# Fitting a nanobody to a DUF3841 protein

An aspartate on a helix stands out among the many aromatic side chains of this binding site. It belongs to the target, a DUF3841 domain-containing protein from Bacillales, and the binder is a nanobody. All structures and effects on binding described here come from prediction, not from laboratory experiments.

Target sequence: MGTFWTIQSIEKWQEVKDIGYLTGAYDYVWPEFIEPYQWMVQQMKSRIKDCNQEDAPIWLWTERPDLRRSGHLGKGERGVLLKVDIDDKRVLLSDFQAWHFVLDGTYCNVEAKEDSELNLSSESIQRSWEKIFDLNYLYNHPEWGDCVIQGVTCNVFLHEITLEKEFISR

Starting nanobody: EVQLVESGGGLVQPGGSLTLSCAASGSISRRPIMAWYRQAPGKKRELVAGILGSGRTYYADSVKGRFTISRDNAKNSVYLQMNSLRAEDTAVYYCAVEPYGADADKHWGQGTLVTVSS

Computed backbone of the complex, before any changes:
């Protein structure tokens, strides 16, 4: 059992209360990132038991976010900080910094090698993205900086969610 | 911590040009997604343009062909070249580091006002 956090709009929170569970949505994902998000969903299906969702990932903080920081939502939008208490096995952790290679569609070059030293076939590039989940490797690699841990999960039921705070995004 | 400072805004006539600059300081991601947003009076803040660590760019439909985003990694700076300006481009423009995935640690500048008026 672990504790995680997600920030959602007031409108999304009302939807969750009405239907009884939180889902991810592609509605706000930029077209350029649909394929990376679908890749993450496939990783979730292969790595999280009983994860069969077609929805976008539900993104989780592993530490309580600081609501006084700007940019959580649009400036002036009302939001909610939701606490999510679920089994750790339902959460797939990755390095947010390394995730940016997947978003960019480029080889996950955490070793900082020159392009001439890399196998840049499509297959090799996609296999390299799995490094984002190997946190021990990333933490211990001298060319890689500090990790910023993020989590993804499948649908979360309302009874697993506690409203922790309403806020106005800065 | 990352601090972002925008500059280059001002008053310009329709059809004119401006270049916005954003200087970053502090610790930034090795491969940040950096972006320009804008907020017109009475409207929600919207994405204008973004640039990835690879240099790949993307633009809102309303600005394609008129605006160009670029970066200078040596100066920790991102730029927005705005050409063929229209009255509807009037807004406060914000530089941002975009934390896709977790929606964590997005950092905004203070904004710079662009007014397009005859």
């Amino acid at each position: 059992m672990g504790t995680f956090w997600t920030i959602q709009s007031i409108e999304k929170w009302q939807e969750v209360k009405d239907i009884g569970y939180l889902t991810g949505a592609y509605d706000y994902v930029w077209p350029e990132f649909i394929e990376p998000y679908q890749w993450m969903v496939q990783q979730m299906k292969s790595r999280i038991k009983d994860c069969n969702q077609e929805d976008a990932p539900i993104w989780l903080w592993t530490e309580r976010p600081d609501l006084r920081r700007s940019g959580h939502l649009g400036k002036g939008e009302r939001g909610v900080l939701l606490k999510v208490d679920i089994d750790d096995k339902r959460v797939l952790l990755s390095d947010f910094q390394a995730w940016h290679f997947v978003l960019d569609g480029t080889y996950c070059n955490v070793e900082a090698k020159e392009d001439s030293e890399l196998n840049l076939s499509s297959e090799s590039i996609q296999r390299s993205w799995e490094k984002i989940f190997d946190l021990n490797y990333l933490y211990n690699h001298p060319e890689w900086g500090d990790c910023v841990i993020q989590g993804v999960t499948c649908n979360v039921f309302l009874h697993e969610i506690t409203l922790e705070k309403e806020f106005i995004s800065r | 911590e990352v601090q972002l400072v925008e500059s280059g805004g001002g008053l310009v006539q329709p059809g004119g040009s401006l270049t916005l600059s954003c200087a970053a300081s502090g610790s930034i991601s090795r491969r940040p997604i950096m972006a320009w947003y804008r907020q017109a009076p009475g409207k929600k803040r919207e994405l204008v343009a973004g640039i990835l660590g690879s240099g790949r760019t993307y633009y809102a439909d309303s600005v394609k062909g008129r605006f160009t985003i670029s970066r200078d990694n040596a100066k920790n700076s991102v730029y927005l070249q705005m050409n063929s300006l229209r009255a509807e481009d009037t807004a406060v423009y914000y530089c941002a580091v975009e934390p896709y995935g977790a929606d964590a640690d997005k950092h905004w500048g203070q904004g710079t006002l662009v007014t397009v008026s005859s």

Residues are numbered sequentially along each chain, not by an antibody scheme. Each mutant is made from and compared with the baseline, the best design so far.

## 1. Y58D

Problem: What does Y58D in CDR2 do to the starting design?

Solution: It is predicted to be damaging. Binder Tyr58 rests against target Trp30 and Glu32, whereas the mutant cannot be placed reliably. Aspartate probably gives up the ring's packing while bringing a like charge near Glu32.

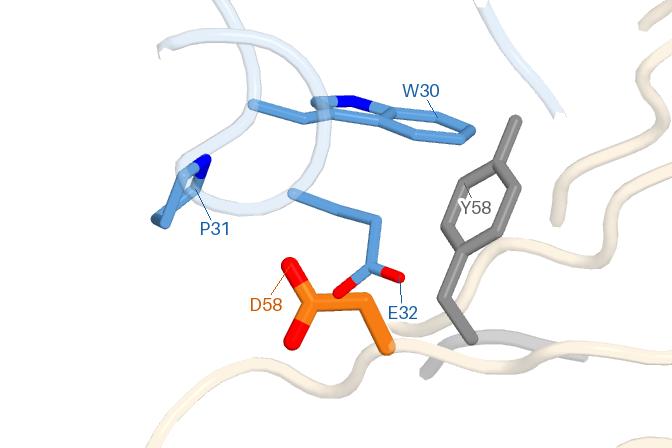
Y58D beside target Trp30, Pro31 and Glu32, with the old side chain gray, the new one orange and target residues blue. Here and below, any dashes link polar atoms that lie close in one sampled model; the discussion ignores those that don't recur across predictions.

## 2. L52N

Problem: How does L52N, also in CDR2, fare?

Solution: The calculation strongly disfavors it. Binder Leu52 lies against target Phe33 and Asp104, the helical aspartate. With asparagine, no dependable complex emerges. The two side chains are similar in size, which suggests that nonpolar character matters here.

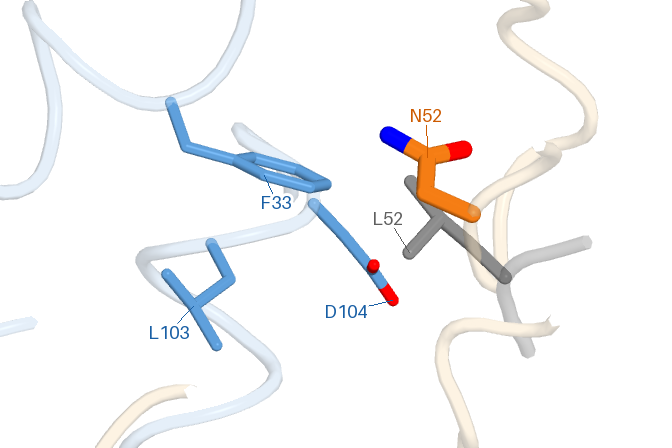
L52N with target Phe33, Leu103 and Asp104.

## 3. S54K

Problem: What follows from S54K in CDR2?

Solution: This mutation is predicted to be highly deleterious. Binder Ser54 hydrogen-bonds to target Asp104 through both backbone and side chain, and the mutant's placement is uncertain. Lysine offers a complementary charge, but is probably too long to reproduce that close geometry.

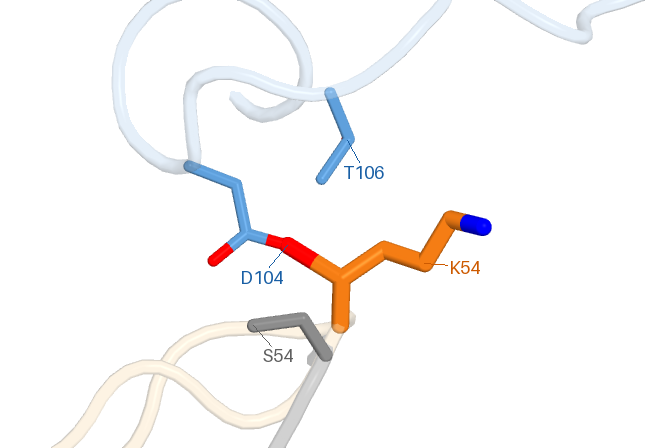
S54K with target Asp104 and Thr106.

## 4. R31Y/Y100I/G101Y

Problem: What is the combined effect of R31Y/Y100I/G101Y, spanning CDR1 and CDR3?

Solution: It is predicted to be severely damaging. In the baseline, binder Arg31 touches target Phe101 and forms a salt bridge with Asp104. Binder Tyr100 nestles among target Trp30, Phe33 and Leu103, while binder Gly101 only grazes the surface. The mutant yields no trustworthy arrangement. Lost charge, lost packing and crowding are all plausible, and no single mutation can be blamed.

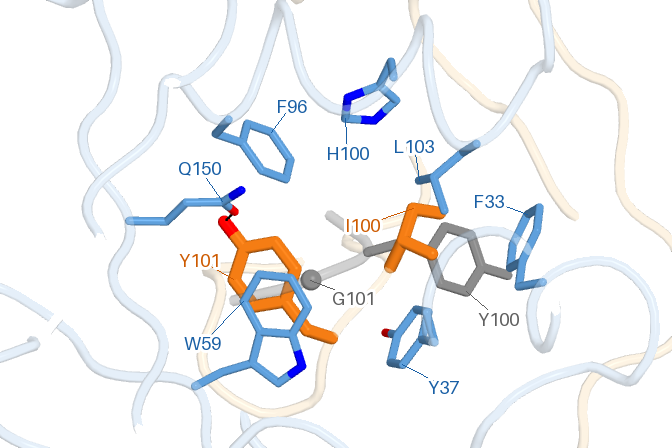
Y100I/G101Y amid target residues including Phe33, Tyr37, Trp59 and Leu103.

## 5. P32K/Y100W/K106H

Problem: How does P32K/Y100W/K106H, in the same two loops, compare?

Solution: The calculation disfavors this mutant, leaving its docking unresolved. Binder Pro32 has no consistent partner, and binder Lys106 merely brushes target Ser70 and Gly71. Enlarging the binder's well-packed Tyr100 is therefore the natural suspect, although that mutation is not tested alone.

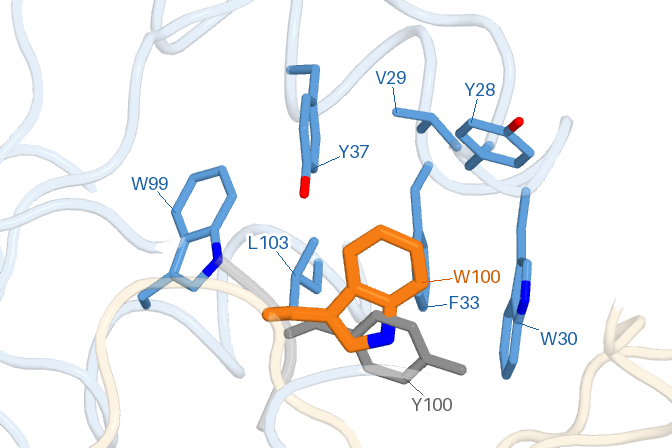
Y100W amid target residues including Trp30, Phe33, Tyr37 and Leu103.

## 6. D105Y

Problem: What happens with D105Y in CDR3?

Solution: It is predicted to be neutral, and the baseline stays. Binder Asp105 gives up its salt bridge to target Arg69, and the tyrosine leans on target Trp61. Binder Pro99 also loses its packing against target Phe96. The new aromatic contact may roughly offset these losses.

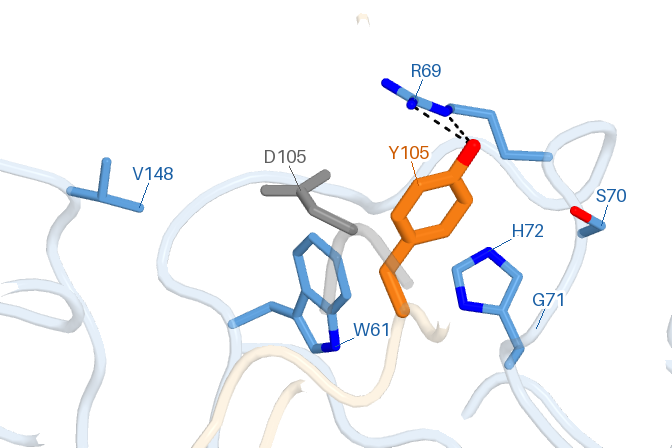
D105Y near target residues including Trp61, Arg69 and Gly71.

## 7. G101L

Problem: What does adding a side chain to CDR3 through G101L do?

Solution: The prediction is that it is deleterious. Binder Gly101 lightly touches target Tyr37, Trp59, Trp99 and Gln150, and the leucine mutant finds no convincing position. These mostly aromatic neighbors may leave too little room, or the loop may need glycine's backbone freedom.

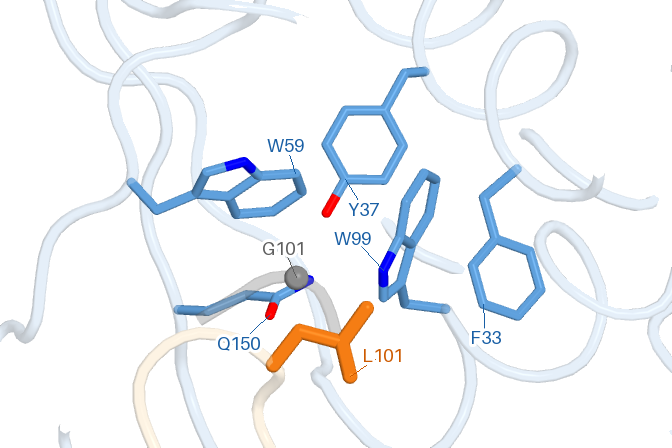
G101L laid onto the baseline's pose, with target Phe33, Tyr37, Trp59, Trp99 and Gln150.

## 8. H107D

Problem: How does H107D, at the end of CDR3, perform?

Solution: It is predicted to be tolerated, without gain, and is not kept. Binder His107's hydrogen bond to target Arg69 becomes a salt bridge, and binder Pro32 meets target His100. However, binder Glu1 loses its own bridge to Arg69, and binder Arg31 lets go of target Phe101 and Asp104. The exchanges appear to cancel.

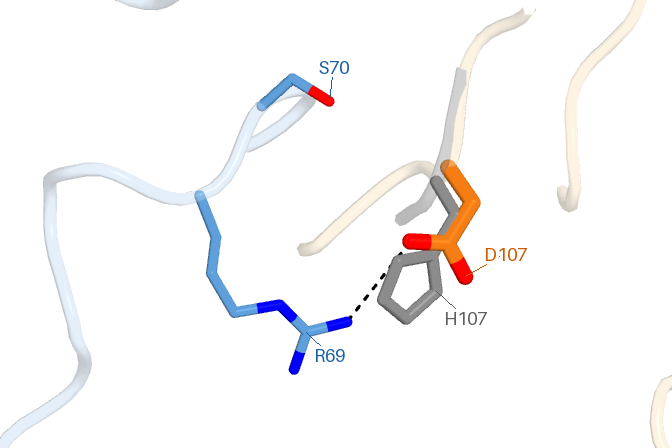
H107D with target Arg69 and Ser70.

## 9. L52F

Problem: What is the effect of L52F in CDR2?

Solution: It is predicted to be advantageous, and this mutant becomes the baseline. Binder Phe52 keeps leucine's contacts with target Phe33 and Asp104 and extends to Glu32 and Leu103, though binder Arg31 slips off target Phe101. Together with L52N, this suggests that the patch rewards a broad nonpolar surface.

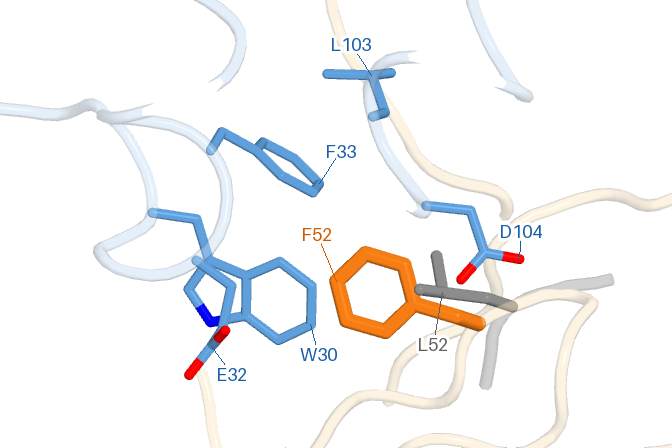
L52F with target Trp30, Glu32, Phe33, Leu103 and Asp104.

## 10. P99T

Problem: With L52F in place, what does P99T do in CDR3?

Solution: The calculation strongly favors it, and it joins the baseline. Binder Pro99 only skims target Phe96 and His100, whereas threonine settles against Phe96. Elsewhere, binder Arg30 gains a backbone hydrogen bond to target Gln97, binder Arg31 regains target Phe101, and binder Arg56 forms a salt bridge with target Asp104. Binder Ile33 loses target Leu103. Removing proline's constraint may let several loops seat better.

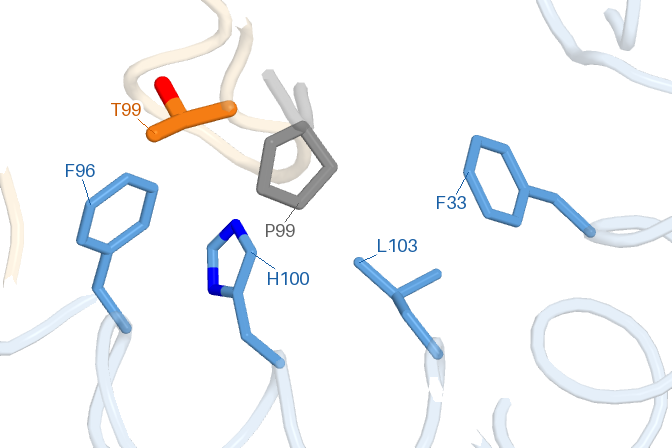
P99T with target Phe33, Phe96, His100 and Leu103.

## 11. S54K

Problem: How does S54K behave on the L52F/P99T baseline?

Solution: Again it is predicted to be highly damaging. Binder Lys54 lies against target Thr106, and serine's hydrogen bonds to target Asp104 disappear. Other losses include the salt bridge from binder Arg56 and the backbone bond from binder Arg30. The repeat supports a need for short-range hydrogen bonding here.

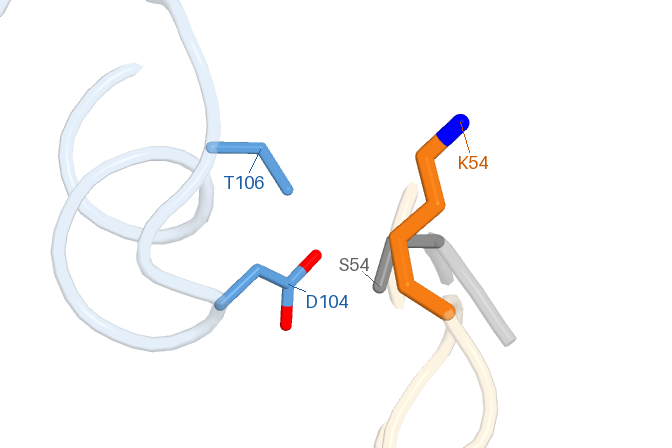
S54K beside target Asp104 and Thr106.

## 12. A102P

Problem: What comes of A102P in CDR3?

Solution: It is heavily disfavored by the calculation. Binder Ala102 fits against target Trp59, Leu60 and Trp61, its backbone hydrogen-bonding to Trp61 and Gln150. Proline retains only the Trp61 packing, and binder Tyr100 loses its backbone bond to target His100. Proline's rigid ring and lack of an amide hydrogen probably disrupt this backbone recognition.

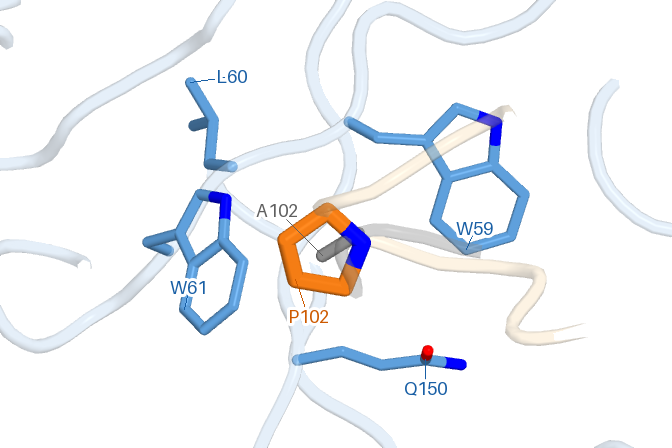
A102P with target Trp59, Leu60, Trp61 and Gln150.

## 13. A102W

Problem: What about A102W at the same position?

Solution: This mutant is predicted to be deleterious. The nanobody shifts, and binder Trp102 lies against target Tyr28, Val29, Tyr37 and Trp59, without alanine's backbone bonds. Binder Tyr100 trades target Phe33 for Trp61. The indole seems too bulky for alanine's niche, and the new packing apparently cannot compensate.

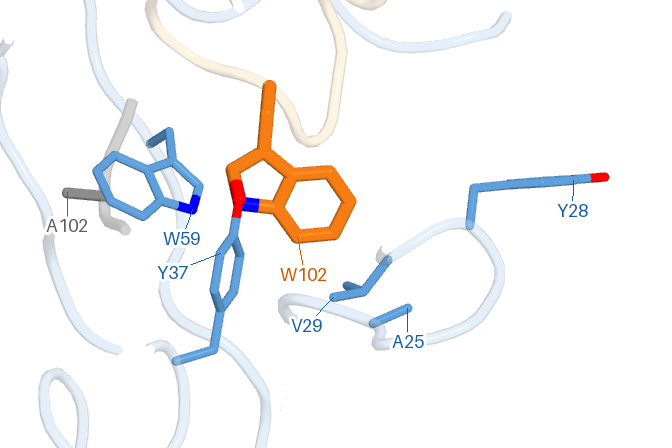
A102W, with the old binder laid onto the new pose, near target Ala25, Tyr28, Val29, Tyr37 and Trp59.

## 14. G53Y

Problem: How does G53Y in CDR2 rank?

Solution: It is predicted to be beneficial and is carried forward. As glycine or tyrosine, this binder position makes only glancing contact with target Asp104, so the contacts do not explain the gain.

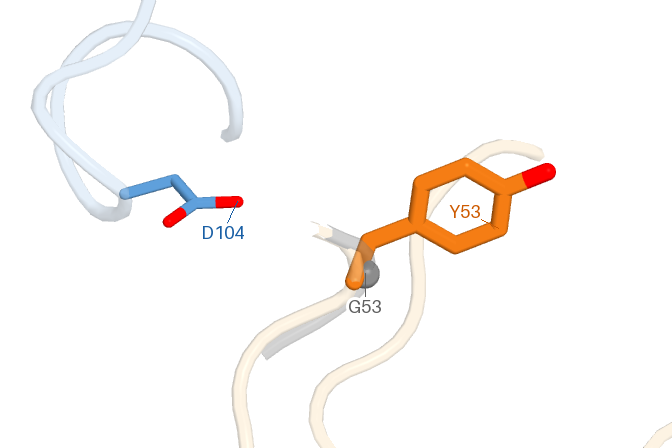
G53Y with target Asp104.

## 15. S29F/Y58H/D105S

Problem: What results from S29F/Y58H/D105S, one mutation in each CDR?

Solution: The calculation favors the combination, which becomes the baseline. Binder Ser29 hardly reaches target Gln97, whereas phenylalanine rests on target Phe96. Binder His58 keeps tyrosine's packing against target Glu32, adds a hydrogen bond to it, and touches Trp30 and Pro31. Unlike aspartate, histidine preserves a ring without adding negative charge, which may suit this patch.

Binder Ser105 lies against target Gly71 in place of the Arg69 salt bridge, and binder Glu1 gains hydrogen bonds to target Ser70. No mutation can be credited individually.

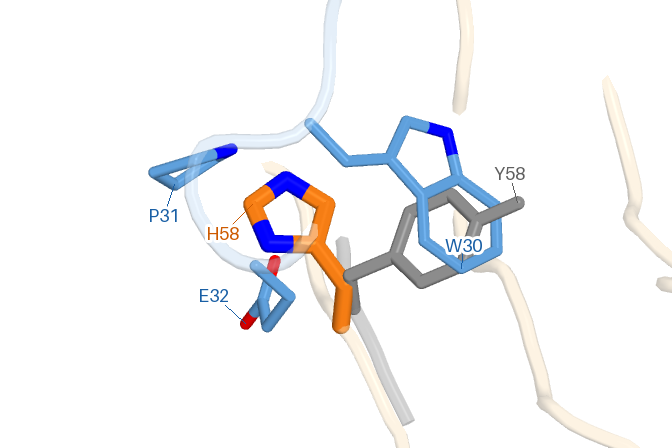
Y58H with target Trp30, Pro31 and Glu32.

## What this target wants

The best design carries S29F/L52F/G53Y/Y58H/P99T/D105S, and the calculation strongly favors it over the start.

Final sequence: EVQLVESGGGLVQPGGSLTLSCAASGSIFRRPIMAWYRQAPGKKRELVAGIFYSGRTHYADSVKGRFTISRDNAKNSVYLQMNSLRAEDTAVYYCAVETYGADASKHWGQGTLVTVSS

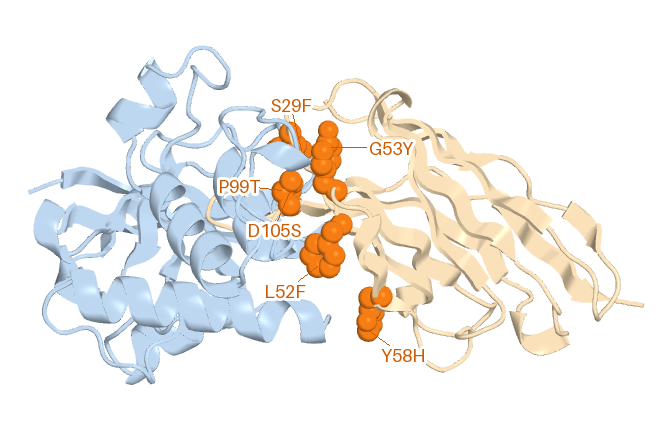
The final complex, with the target pale blue, the binder pale orange and side chains that differ from the start as orange spheres.

The predictions favor a binder that covers the target's aromatic surface. Binder Phe52 and Tyr100 serve target Phe33 and Leu103, while a ring at binder position 58 meets target Trp30 and Glu32. Beside target Phe96, threonine is much preferred to proline at binder position 99.

They also favor closely fitted polar contacts. Target Asp104 is held by binder Ser54, flanked by Arg31 and Arg56. The binder's small Gly101 and Ala102 appear to let the CDR3 backbone approach target Trp61 and Gln150. Binder positions 105 and 107 are more permissive, and tyrosine is favored at 53 for reasons that remain unclear.

On the binder, the predictions argue against asparagine at 52, lysine at 54, aspartate at 58, bulk at 101 or 102, and proline where the backbone must donate a hydrogen bond.